Substitutions in an antibody Fv that targets a DP-EP family protein

The target is a DP-EP family protein from Alteromonadaceae, and residues named without a chain prefix belong to it: MTTTPPNYNYDVTVDANGAFTITPIDGAPDSPITVSVPNTTITYTLTDNTASNMVFVSPEISDDPNGDLTWQVTNNGKSIVITDSDASKEDHICVKLVAAFVSPDPQIKNDPL
The starting binder is an antibody Fv, heavy chain H: and light chain L:, each numbered sequentially as shown: VH: QVQLQQSDAELVKPGASVKISCKASGYTFTGSVTHWVKQKPEQGLEWIGYIFHDDGDSKYNEKFKGKATLTADKSSSTAYMQLNSLTSEDSAVYFCKMIPFLYWGQGTTLTVSS VL: DIVMTQSQKFMSTSLGNRVSVTCKASQNIFENVAWFQQKPGQSPKTLIYSNSLRDSGVPDRFTGSGSGTDFTLTINNVQSEDLAEYFCQQELRSPKTFGGGTKLEIK

Here is the predicted structure of the unmutated complex.
């Protein structure tokens, strides 16, 4: 069904203690996200309330034994797009987001600026 | 200001257990994820597993299930790896990588010798 | 498990040259590759994550490219400090496997 897969968008704030707050945008579904349309995309974007030197890195994907979920970091690290390429049945998206500091500190390479 | 420090080198006998630590100092960061990696001399790198500090969610390379146990203390930003039933095949340098930091710990050398 | 293969174990080059370190995945990993540099006696250092994102402080002469199963770390204008071993790692699925490494020698 449908000629155009859904796009779900979320804002993500990571506070100074590393706690994530994920906010649906434009009526995107609450977690857990259920996907039944192939090539559905889910985009997470870091908000301006997140440290400016923080970027998304490899998320952890659970319960995807068939390899239906892929991810790509975009927007200079500020966004991550999850694609469900083969939702032949209802898929529950089980992705844990991970973010890291891009550190300019030559001593430690982890000092947020 | 943040430093990622692993525990000191260990020399142990076969059959023993060892617990290696990896600590981020200068921050308390409850949302950390630690990956552990093994490197034998003159060999490549093997991924052991990860642990999320906040809830203990972890995953292991099947090769290391039963050998390695990962734990973490989110209040101190410290991750631990216990290695059990040591043999000479466990002699290696063990590295941690603690996200949100994109660098590796200095490594902990484990030597298993009778 | 996804097998990552670095077919060249050794490479030798001269200062100022361009070298390409290659890595093949046993199955499609899209762009989910990271590259690390390890100098003798040191911990690995992250160069590239997610195929194209350079870690802070890494010179822009290091670039990652490729997709699917074939990936390349390109080092332009090779400097003496680039003497190291280079590893790829797939980040798509656990276990997060590494390539066997490529040692770069500078003449």
């Amino acid at each position: 069904m449908t000629t155009t897969p859904p796009n779900y968008n979320y804002d993500v704030t990571v506070d100074a203690n590393g706690a994530f707050t994920i906010t649906p945008i434009d009526g995107a579904p609450d977690s857990p996200i259920t996907v039944s349309v192939p090539n559905t995309t889910i985009t997470y974007t870091l908000t301006d309330n997140t440290a400016s030197n923080m970027v998304f890195v490899s998320p952890e994907i659970s319960d995807d034994p068939n390899g239906d979920l892929t991810w790509q970091v975009t927007n200079n690290g500020k966004s991550i797009v999850i694609t469900d390429s083969d939702a032949s049945k209802e898929d529950h998206i089980c992705v844990k987001l991970v973010a890291a500091f891009v550190s300019p500190d030559p001593q430690i390479k982890n000092d947020p600026l | 200001q943040v430093q990622l420090q692993q525990s000191d080198a260990e020399l142990v006998k076969p059959g023993a257990s060892v617990k290696i630590s990896c600590k981020a100092s200068g921050y308390t960061f409850t949302g950390s994820v630690t990956h552990w990696v093994k490197q034998k001399p003159e060999q490549g790198l093997e991924w052991i597993g990860y642990i999320f500090h906040d809830d203990g969610d972890s995953k292991y390379n099947e090769k290391f299930k039963g050998k390695a146990t990962l734990t973490a203390d989110k209040s101190s930003s410290t991750a631990y790896m216990q290695l059990n039933s040591l043999t000479s095949e466990d002699s290696a340098v063990y590295f941690c990588k603690m996200i949100p930091f994109l660098y590796w710990g200095q490594g902990t050398t484990l030597t298993v010798s009778s | 498990d996804i097998v990552m293969t670095q077919s060249q174990k050794f490479m030798s080059t001269s200062l100022g040259n361009r070298v390409s370190v290659t890595c093949k995945a046993s199955q499609n990993i899209f762009e989910n590759v990271a590259w690390f540099q390890q100098k003798p006696g040191q911990s690995p250092k992250t160069l590239i994550y997610s195929n194209s994102l350079r870690d802070s402080g890494v010179p822009d002469r290091f670039t990652g490219s490729g997709s699917g199963t074939d990936f390349t770390l390109t080092i332009n204008n090779v400097q003496s400090e680039d003497l190291a071993e280079y590893f790829c790692q797939q980040e798509l699925r656990s276990p997060k496997t590494f390539g066997g490494g490529t040692k770069l020698e500078i003449k």
Every structure here, and every gain, loss or absence of change in binding, is a computed estimate and not a laboratory measurement.

What happens to affinity for the target when H:P100N, in CDR-H3, is introduced into the template, which for now is the starting binder? Predicted affinity falls, so the template stays as it is. H:P100 lies against target A100 and F101, and its backbone pairs with that of F101 through a hydrogen bond. With asparagine the model finds no placement it can trust, so no new contacts can be read. A likely reason is that a polar amide suits the nonpolar A100 and F101 less well than proline does.

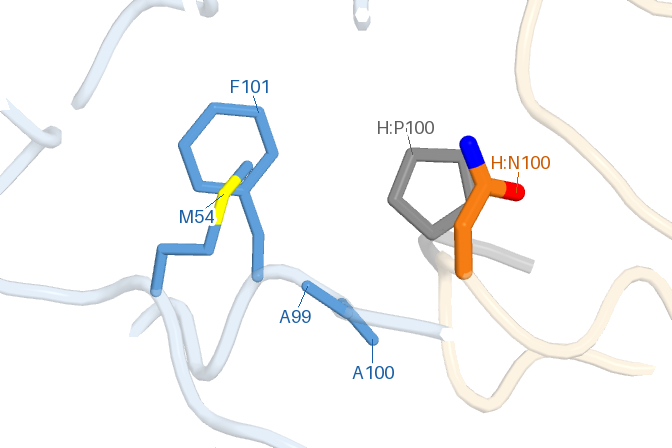
Close-up of H:P100N, with the old side chain in gray, the new one in orange, and target M54, A99, A100 and F101 in blue. Throughout, dashed lines are the polar contacts of just the one model drawn; the text follows the consensus of the predictions, so the two can differ.

Which direction does the affinity for the target move with H:Y27E and H:T30S in CDR-H1 plus L:Y49P in the light-chain framework? Nowhere, by prediction; it stays put, and the template is kept. H:Y27 rests on target P112, and glutamate has no lasting contact. H:T30 bonds to the backbone of N17 through both its side chain and its backbone; serine keeps only the backbone pairing. L:Y49 touches V55, and proline does not. The modelled pose also shifts, costing H:I99 its contact with A100 and L:S50 and L:L53 theirs with V73. So many losses would suggest a weaker binder, and the contacts do not explain why the estimate holds level.

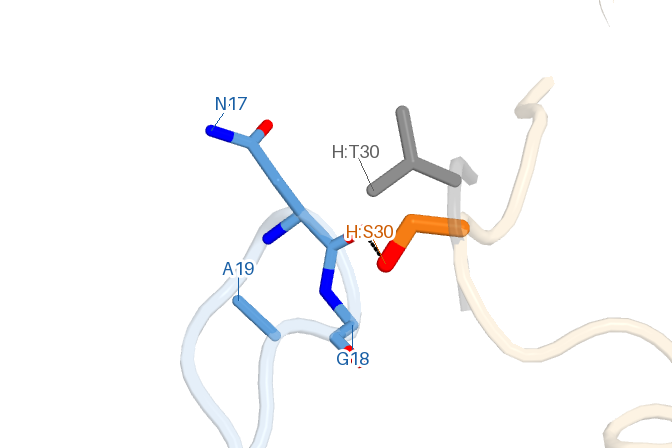
Close-up of H:T30S beside target N17, G18 and A19.

I'd be very thankful if you could tell me whether the mutant with H:G31E in CDR-H1, H:F101M in CDR-H3 and L:R93K in CDR-L3 loses or gains affinity relative to the template. It is predicted to lose affinity, and the template stands. H:G31 only grazes target N17 and G18, while H:F101 stacks against the target's own F101. L:R93 does more: a salt bridge with D64, hydrogen bonds to the backbone of G67 and L69, and contact with G67. None of the three replacements has a dependable modelled position. Lysine keeps arginine's positive charge but has fewer groups for hydrogen bonding, which may contribute; the trio cannot show which substitution matters most.

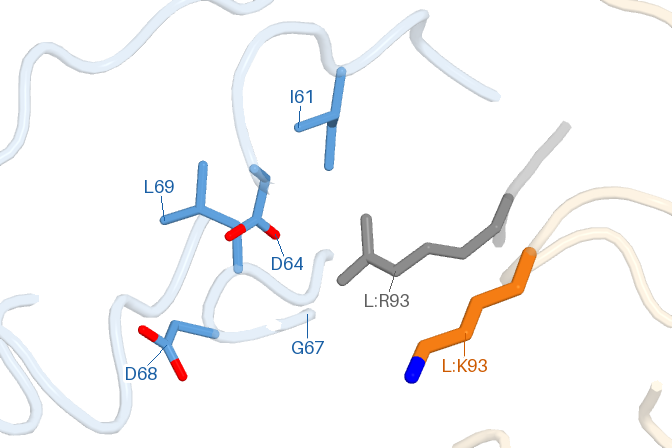
Close-up of L:R93K, with target I61, D64, G67, D68 and L69.

Identify the impact of H:D55Y, in CDR-H2, on the binding strength of this binder. Predicted binding strength decreases by a large margin, and the template is unchanged. H:D55 forms a salt bridge with target K96. The tyrosine version has no pose firm enough to show what replaces it. The probable reason is charge: aspartate is negative and can pair with a positive lysine, whereas tyrosine is normally uncharged and cannot.

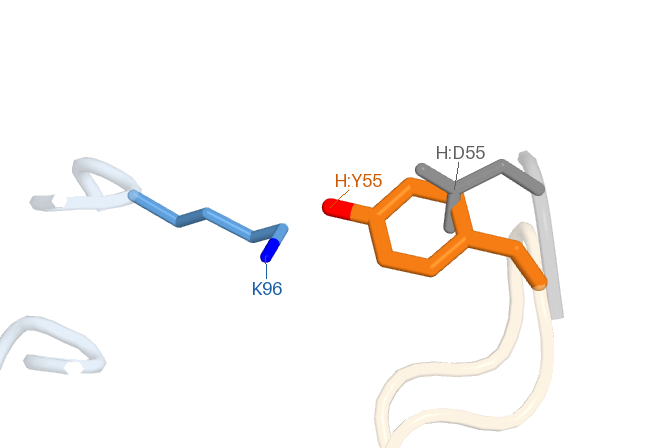
Close-up of H:D55Y facing target K96.

Judge the mutant carrying H:F52I in CDR-H2 with L:E91F and L:R93D in CDR-L3: does binding to the target drop? Yes, it is expected to drop, and steeply, so none of the three is carried forward. H:F52 covers target E60, K96 and V98. L:E91 hydrogen-bonds to S58 and lies against S58 and W71. L:R93 holds D64 by a salt bridge and reaches the backbone of G67 and L69. The new side chains cannot be placed reliably. Putting a negative aspartate where a positive arginine faced D64 is a plausible source of harm, but with three changes at once the blame cannot be divided.

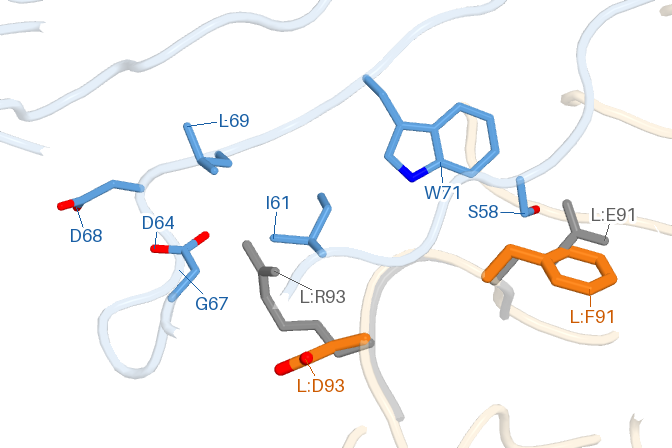
Close-up of L:R93D and L:E91F, laid onto the earlier design's pose, with target S58, I61, D64, G67, D68, L69 and W71.

Is the combination of H:K59M in CDR-H2, H:Y103Q in CDR-H3 and L:S56E in CDR-L2 a neutral change as far as binding goes? Yes, neutral by prediction, and the template remains. Neither H:K59 nor H:Y103 has a steady target contact, before or after. L:S56 sits against target V102 and S103; glutamate keeps only S103. Elsewhere, L:L92 picks up contact with W71. The level result fits such small changes at the interface, though small opposing effects could also be hidden inside the trio.

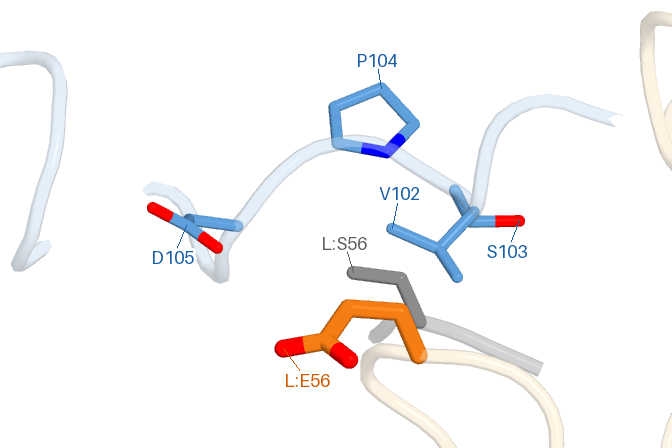
Close-up of L:S56E near target V102, S103, P104 and D105.

What happens to affinity for the target when L:E91V, in CDR-L3, is introduced into the binder? Predicted affinity falls sharply, and the template keeps its glutamate. L:E91 has a hydrogen bond to target S58 and rests on S58 and W71. The valine model is too uncertain to give contacts. Valine's side chain cannot hydrogen-bond, so the link to S58 is presumably lost, but the contacts do not show whether that alone accounts for so large a fall.

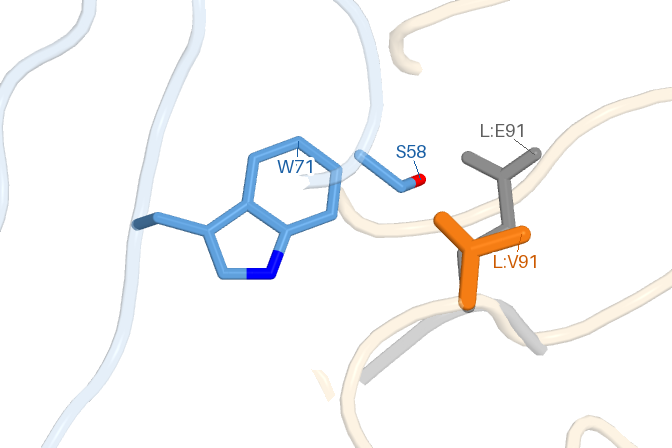
Close-up of L:E91V, laid onto the earlier design's pose, with target S58 and W71.

Which direction does the affinity for the target move with L:R93D alone, again in CDR-L3? Downward, and far, according to the prediction; the template is retained. The arginine's salt bridge with target D64, its hydrogen bonds to the backbone of G67 and L69, and its contact with G67 are all at stake, and the aspartate mutant has no trustworthy pose. The likely cause is charge reversal: a negative side chain facing the negative D64 should repel it rather than pair with it. Tested singly, this substitution is enough to produce a large predicted loss.

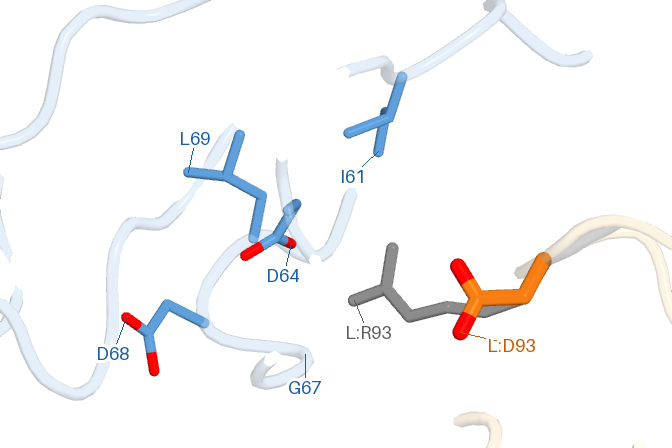
Close-up of L:R93D, laid onto the earlier design's pose, with target I61, D64, G67, D68 and L69.

I'd be very thankful if you could tell me whether the H:G31H mutant, changed in CDR-H1, loses or gains affinity relative to the template. It gains affinity, by prediction, and becomes the new template. H:G31 makes only slight contact with target N17 and G18. Histidine reaches G18, A19 and F20. The inference is simple: glycine has no side chain to offer, while histidine's ring adds surface that can cover this strand. All later mutants carry H:H31 unless they are said to change it.

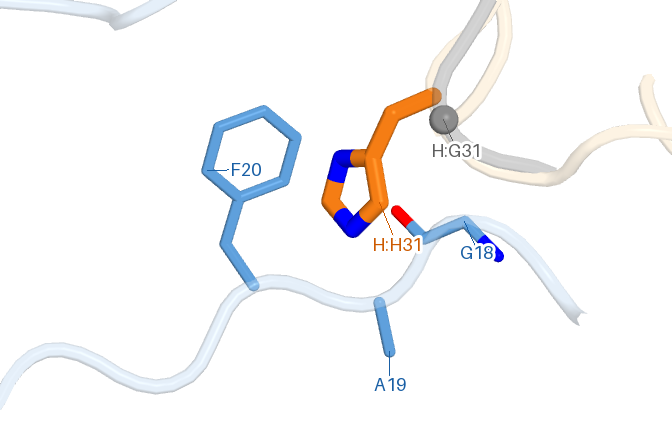
Close-up of H:G31H beside target G18, A19 and F20.

Identify the impact of H:F29S in CDR-H1, H:F52Y in CDR-H2 and L:S50G in CDR-L2 on the binding strength of this binder. Predicted binding strength decreases greatly, and the template with H:H31 is kept. H:F29 nestles against target N17, G18 and F101; H:F52 covers E60, K96 and V98; L:S50 touches V73. No new contact can be read with confidence. Serine is much smaller and more polar than phenylalanine, so H:F29S could well uncover F101, but the three effects are not separated.

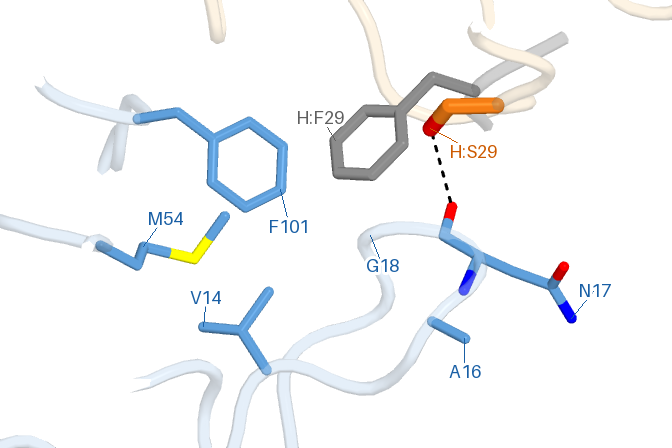
Close-up of H:F29S, with target V14, A16, N17, G18, M54 and F101.

Judge the mutant with H:F29H in CDR-H1, L:Y49M in the framework and L:E91L in CDR-L3: does binding to the target drop? No, it is predicted to hold steady, and the template does not change. H:F29 touches target N17, G18 and F101, and histidine keeps only N17. L:Y49 touches V55, V57 and V102, and methionine keeps only V57. L:E91 gives up its hydrogen bond to S58, while leucine rests on W71 instead. L:L53 gains V55. The new contacts with W71 and V55 may offset some of the losses, but the balance is not clear from the contacts. Nor does this trio show that L:E91L would be harmless alone.

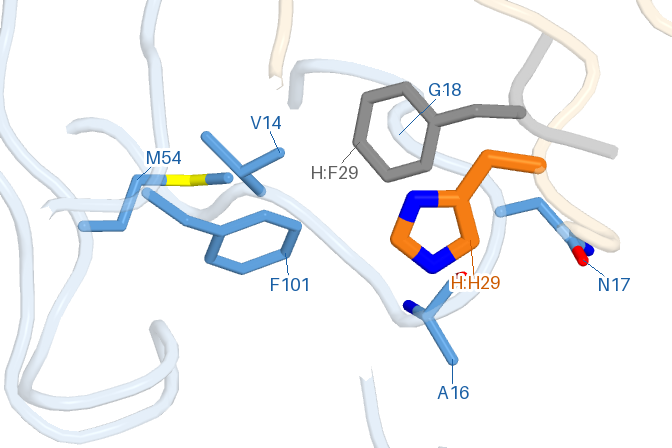
Close-up of H:F29H, with target V14, A16, N17, G18, M54 and F101.

Is L:F30L, in CDR-L1, a neutral change as far as binding goes? No, it's beneficial by prediction, and it joins H:H31 in the template. L:F30 lies against target T70, whereas leucine lies against Q72. The neighboring L:E31 also gains a hydrogen bond from its backbone to Q72 and rests on that residue. The improvement probably comes from this closer engagement of Q72, which the smaller leucine may allow.

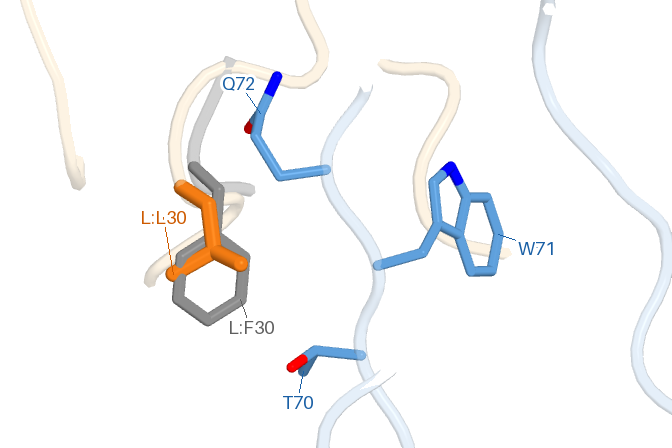
Close-up of L:F30L near target T70, W71 and Q72.

What happens to affinity for the target when H:T30V in CDR-H1, L:L30S in CDR-L1 and L:D55S in CDR-L2 are introduced together? Predicted affinity falls a long way, and the template stays put. H:V30 keeps the backbone pairing with target N17 and touches that residue, but loses threonine's side-chain hydrogen bond. L:S30 just brushes Q72, and L:E31 loses both its backbone hydrogen bond and its contact there. L:D55 had only a light touch on V102 and S103, which serine lacks. Serine's small, polar side chain is a poor stand-in for leucine, a likely factor, yet these contacts do not fully explain so large a fall.

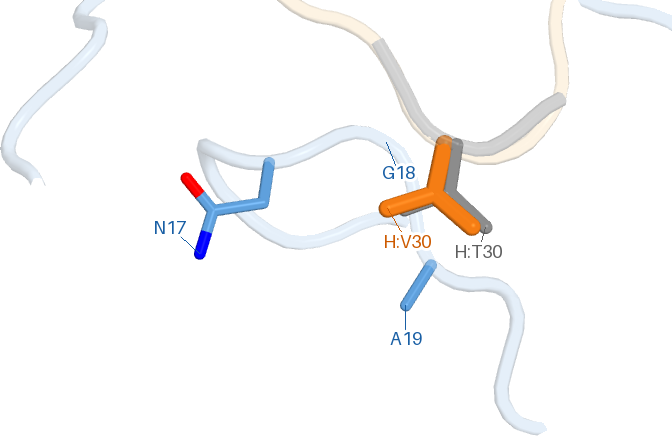
Close-up of H:T30V beside target N17, G18 and A19.

Which direction does the affinity for the target move with L:K96T, in CDR-L3? Downward, by prediction, and the template keeps its lysine. L:K96 forms a salt bridge with target E60 and a hydrogen bond to S58; threonine has no steady contact. L:E91 partly compensates, exchanging a backbone hydrogen bond to S58 for a side-chain one and resting on S58, while L:E31 loses its contact with Q72. The probable reason for the loss is that uncharged threonine cannot pair with the negative E60.

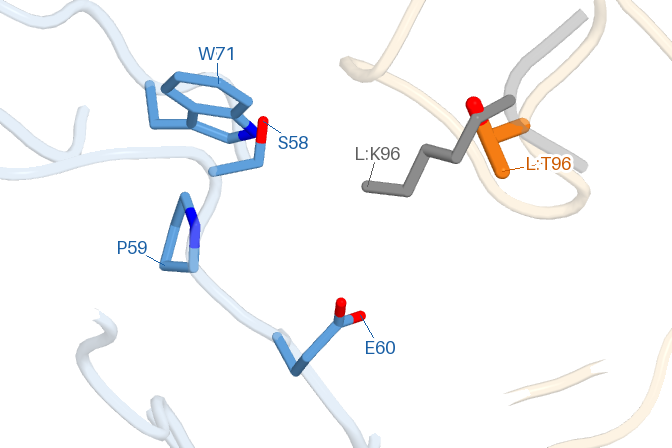
Close-up of L:K96T, with target S58, P59, E60 and W71.

I'd be very thankful if you could tell me whether the mutant with H:K59L in CDR-H2, H:I99P in CDR-H3 and L:N32I in CDR-L1 loses or gains affinity relative to the template. It loses a great deal of affinity, by prediction, and the template survives. H:K59 has only a glancing contact with target I61. H:I99 sits against V57 and V98. L:N32 hydrogen-bonds to the backbone of W71 and rests on its surface. The mutant's contacts are unresolved. Isoleucine's side chain cannot replace asparagine's hydrogen bond, which may be part of the cost, but no single substitution can be held responsible.

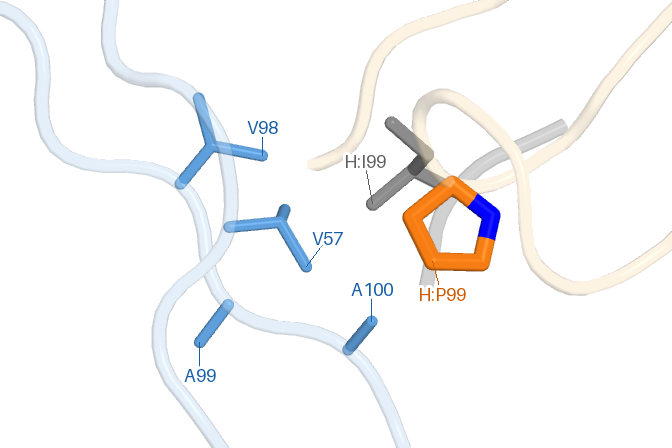
Close-up of H:I99P, laid onto the earlier design's pose, with target V57, V98, A99 and A100.

Identify the impact of L:L92M, in CDR-L3, on the binding strength of this binder. Predicted binding strength is unaffected, and the template keeps leucine. Both side chains rest on target T70 and W71, and the methionine mutant adds a backbone hydrogen bond to W71. Leucine and methionine are both uncharged and nonpolar, which probably explains why they are interchangeable here. The extra hydrogen bond brings no predicted gain.

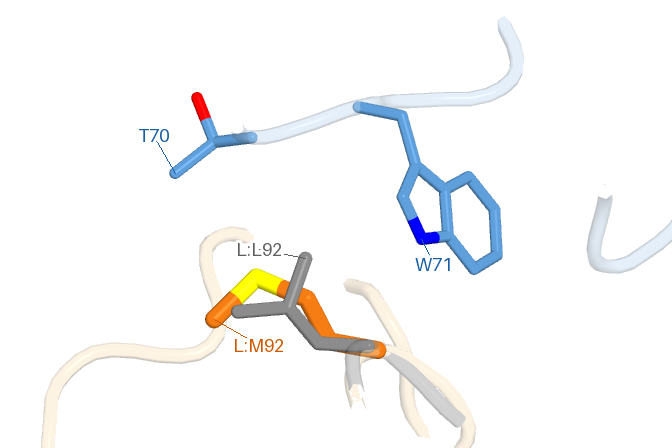
Close-up of L:L92M against target T70 and W71.

Judge the mutant with H:Y50F in CDR-H2, L:Y49F in the framework and L:D55N in CDR-L2: does binding to the target drop? No, it is predicted to climb, and all three substitutions enter the template. H:F50 still rests on target E60 but loses tyrosine's hydrogen bond to it. L:Y49 touches V55; phenylalanine touches V55, V57 and V102. L:N55 makes light contact with V102, S103 and D105, where aspartate reached only the first two. Elsewhere, H:K59 gains a salt bridge with E60, H:Y103 meets P106, and L:S56 meets P104. Phenylalanine's less polar ring plausibly suits the valines around L:49, but the gain belongs to the trio as a whole.

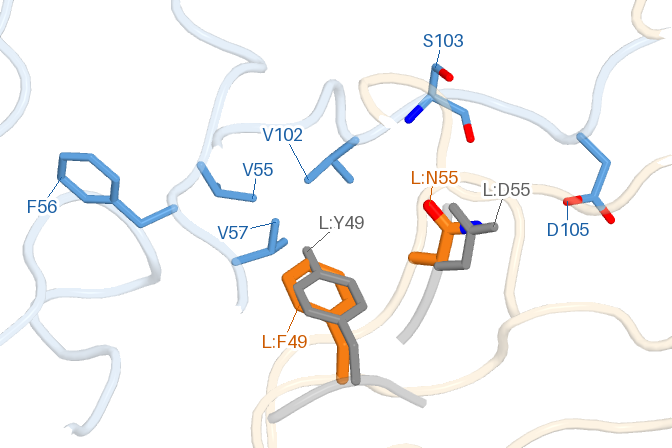
Close-up of L:Y49F and L:D55N, with target V55, F56, V57, V102, S103 and D105.

The overall best design is this last template, which carries H:G31H, H:Y50F, L:F30L, L:Y49F and L:D55N and is predicted to bind far better than the starting binder: VH: QVQLQQSDAELVKPGASVKISCKASGYTFTHSVTHWVKQKPEQGLEWIGFIFHDDGDSKYNEKFKGKATLTADKSSSTAYMQLNSLTSEDSAVYFCKMIPFLYWGQGTTLTVSS VL: DIVMTQSQKFMSTSLGNRVSVTCKASQNILENVAWFQQKPGQSPKTLIFSNSLRNSGVPDRFTGSGSGTDFTLTINNVQSEDLAEYFCQQELRSPKTFGGGTKLEIK

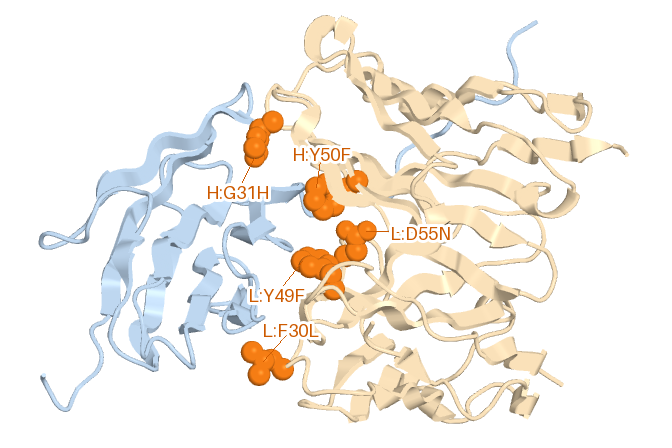
The whole final complex, with the target in pale blue, the binder in pale orange, and the side chains that differ from the start as orange spheres.

What does this target want from a binder? First, the predictions favor matched charges. L:93 should be arginine, facing D64, and aspartate there is costly even alone. H:55 should be aspartate, facing K96, and L:96 should be lysine, facing E60. H:D57 also bridges K96 in the final model, but it is never tested.

Second, they favor side chains that cover the nonpolar strands. At H:31, histidine does better than glycine by reaching F20. At L:30, leucine does better than phenylalanine; serine appears only in a losing trio. Proline at H:100 suits A100 and F101 better than asparagine does. Phenylalanine at H:50 and L:49 is favored together with asparagine at L:55, with no way to say which contributes most. H:F29, H:F52, H:I99 and L:N32 all make substantial contacts, but their changes were only tried in groups, so their individual worth stays open.

Some positions look more forgiving. L:92 accepts leucine or methionine, and the joint changes at H:59, H:103 and L:56 are level. L:91 is less clear: valine alone is strongly disfavored, yet leucine is tolerated within a trio, so keeping glutamate is the cautious choice. What the predictions most clearly advise against is removing or reversing a charge that already has a partner on the target.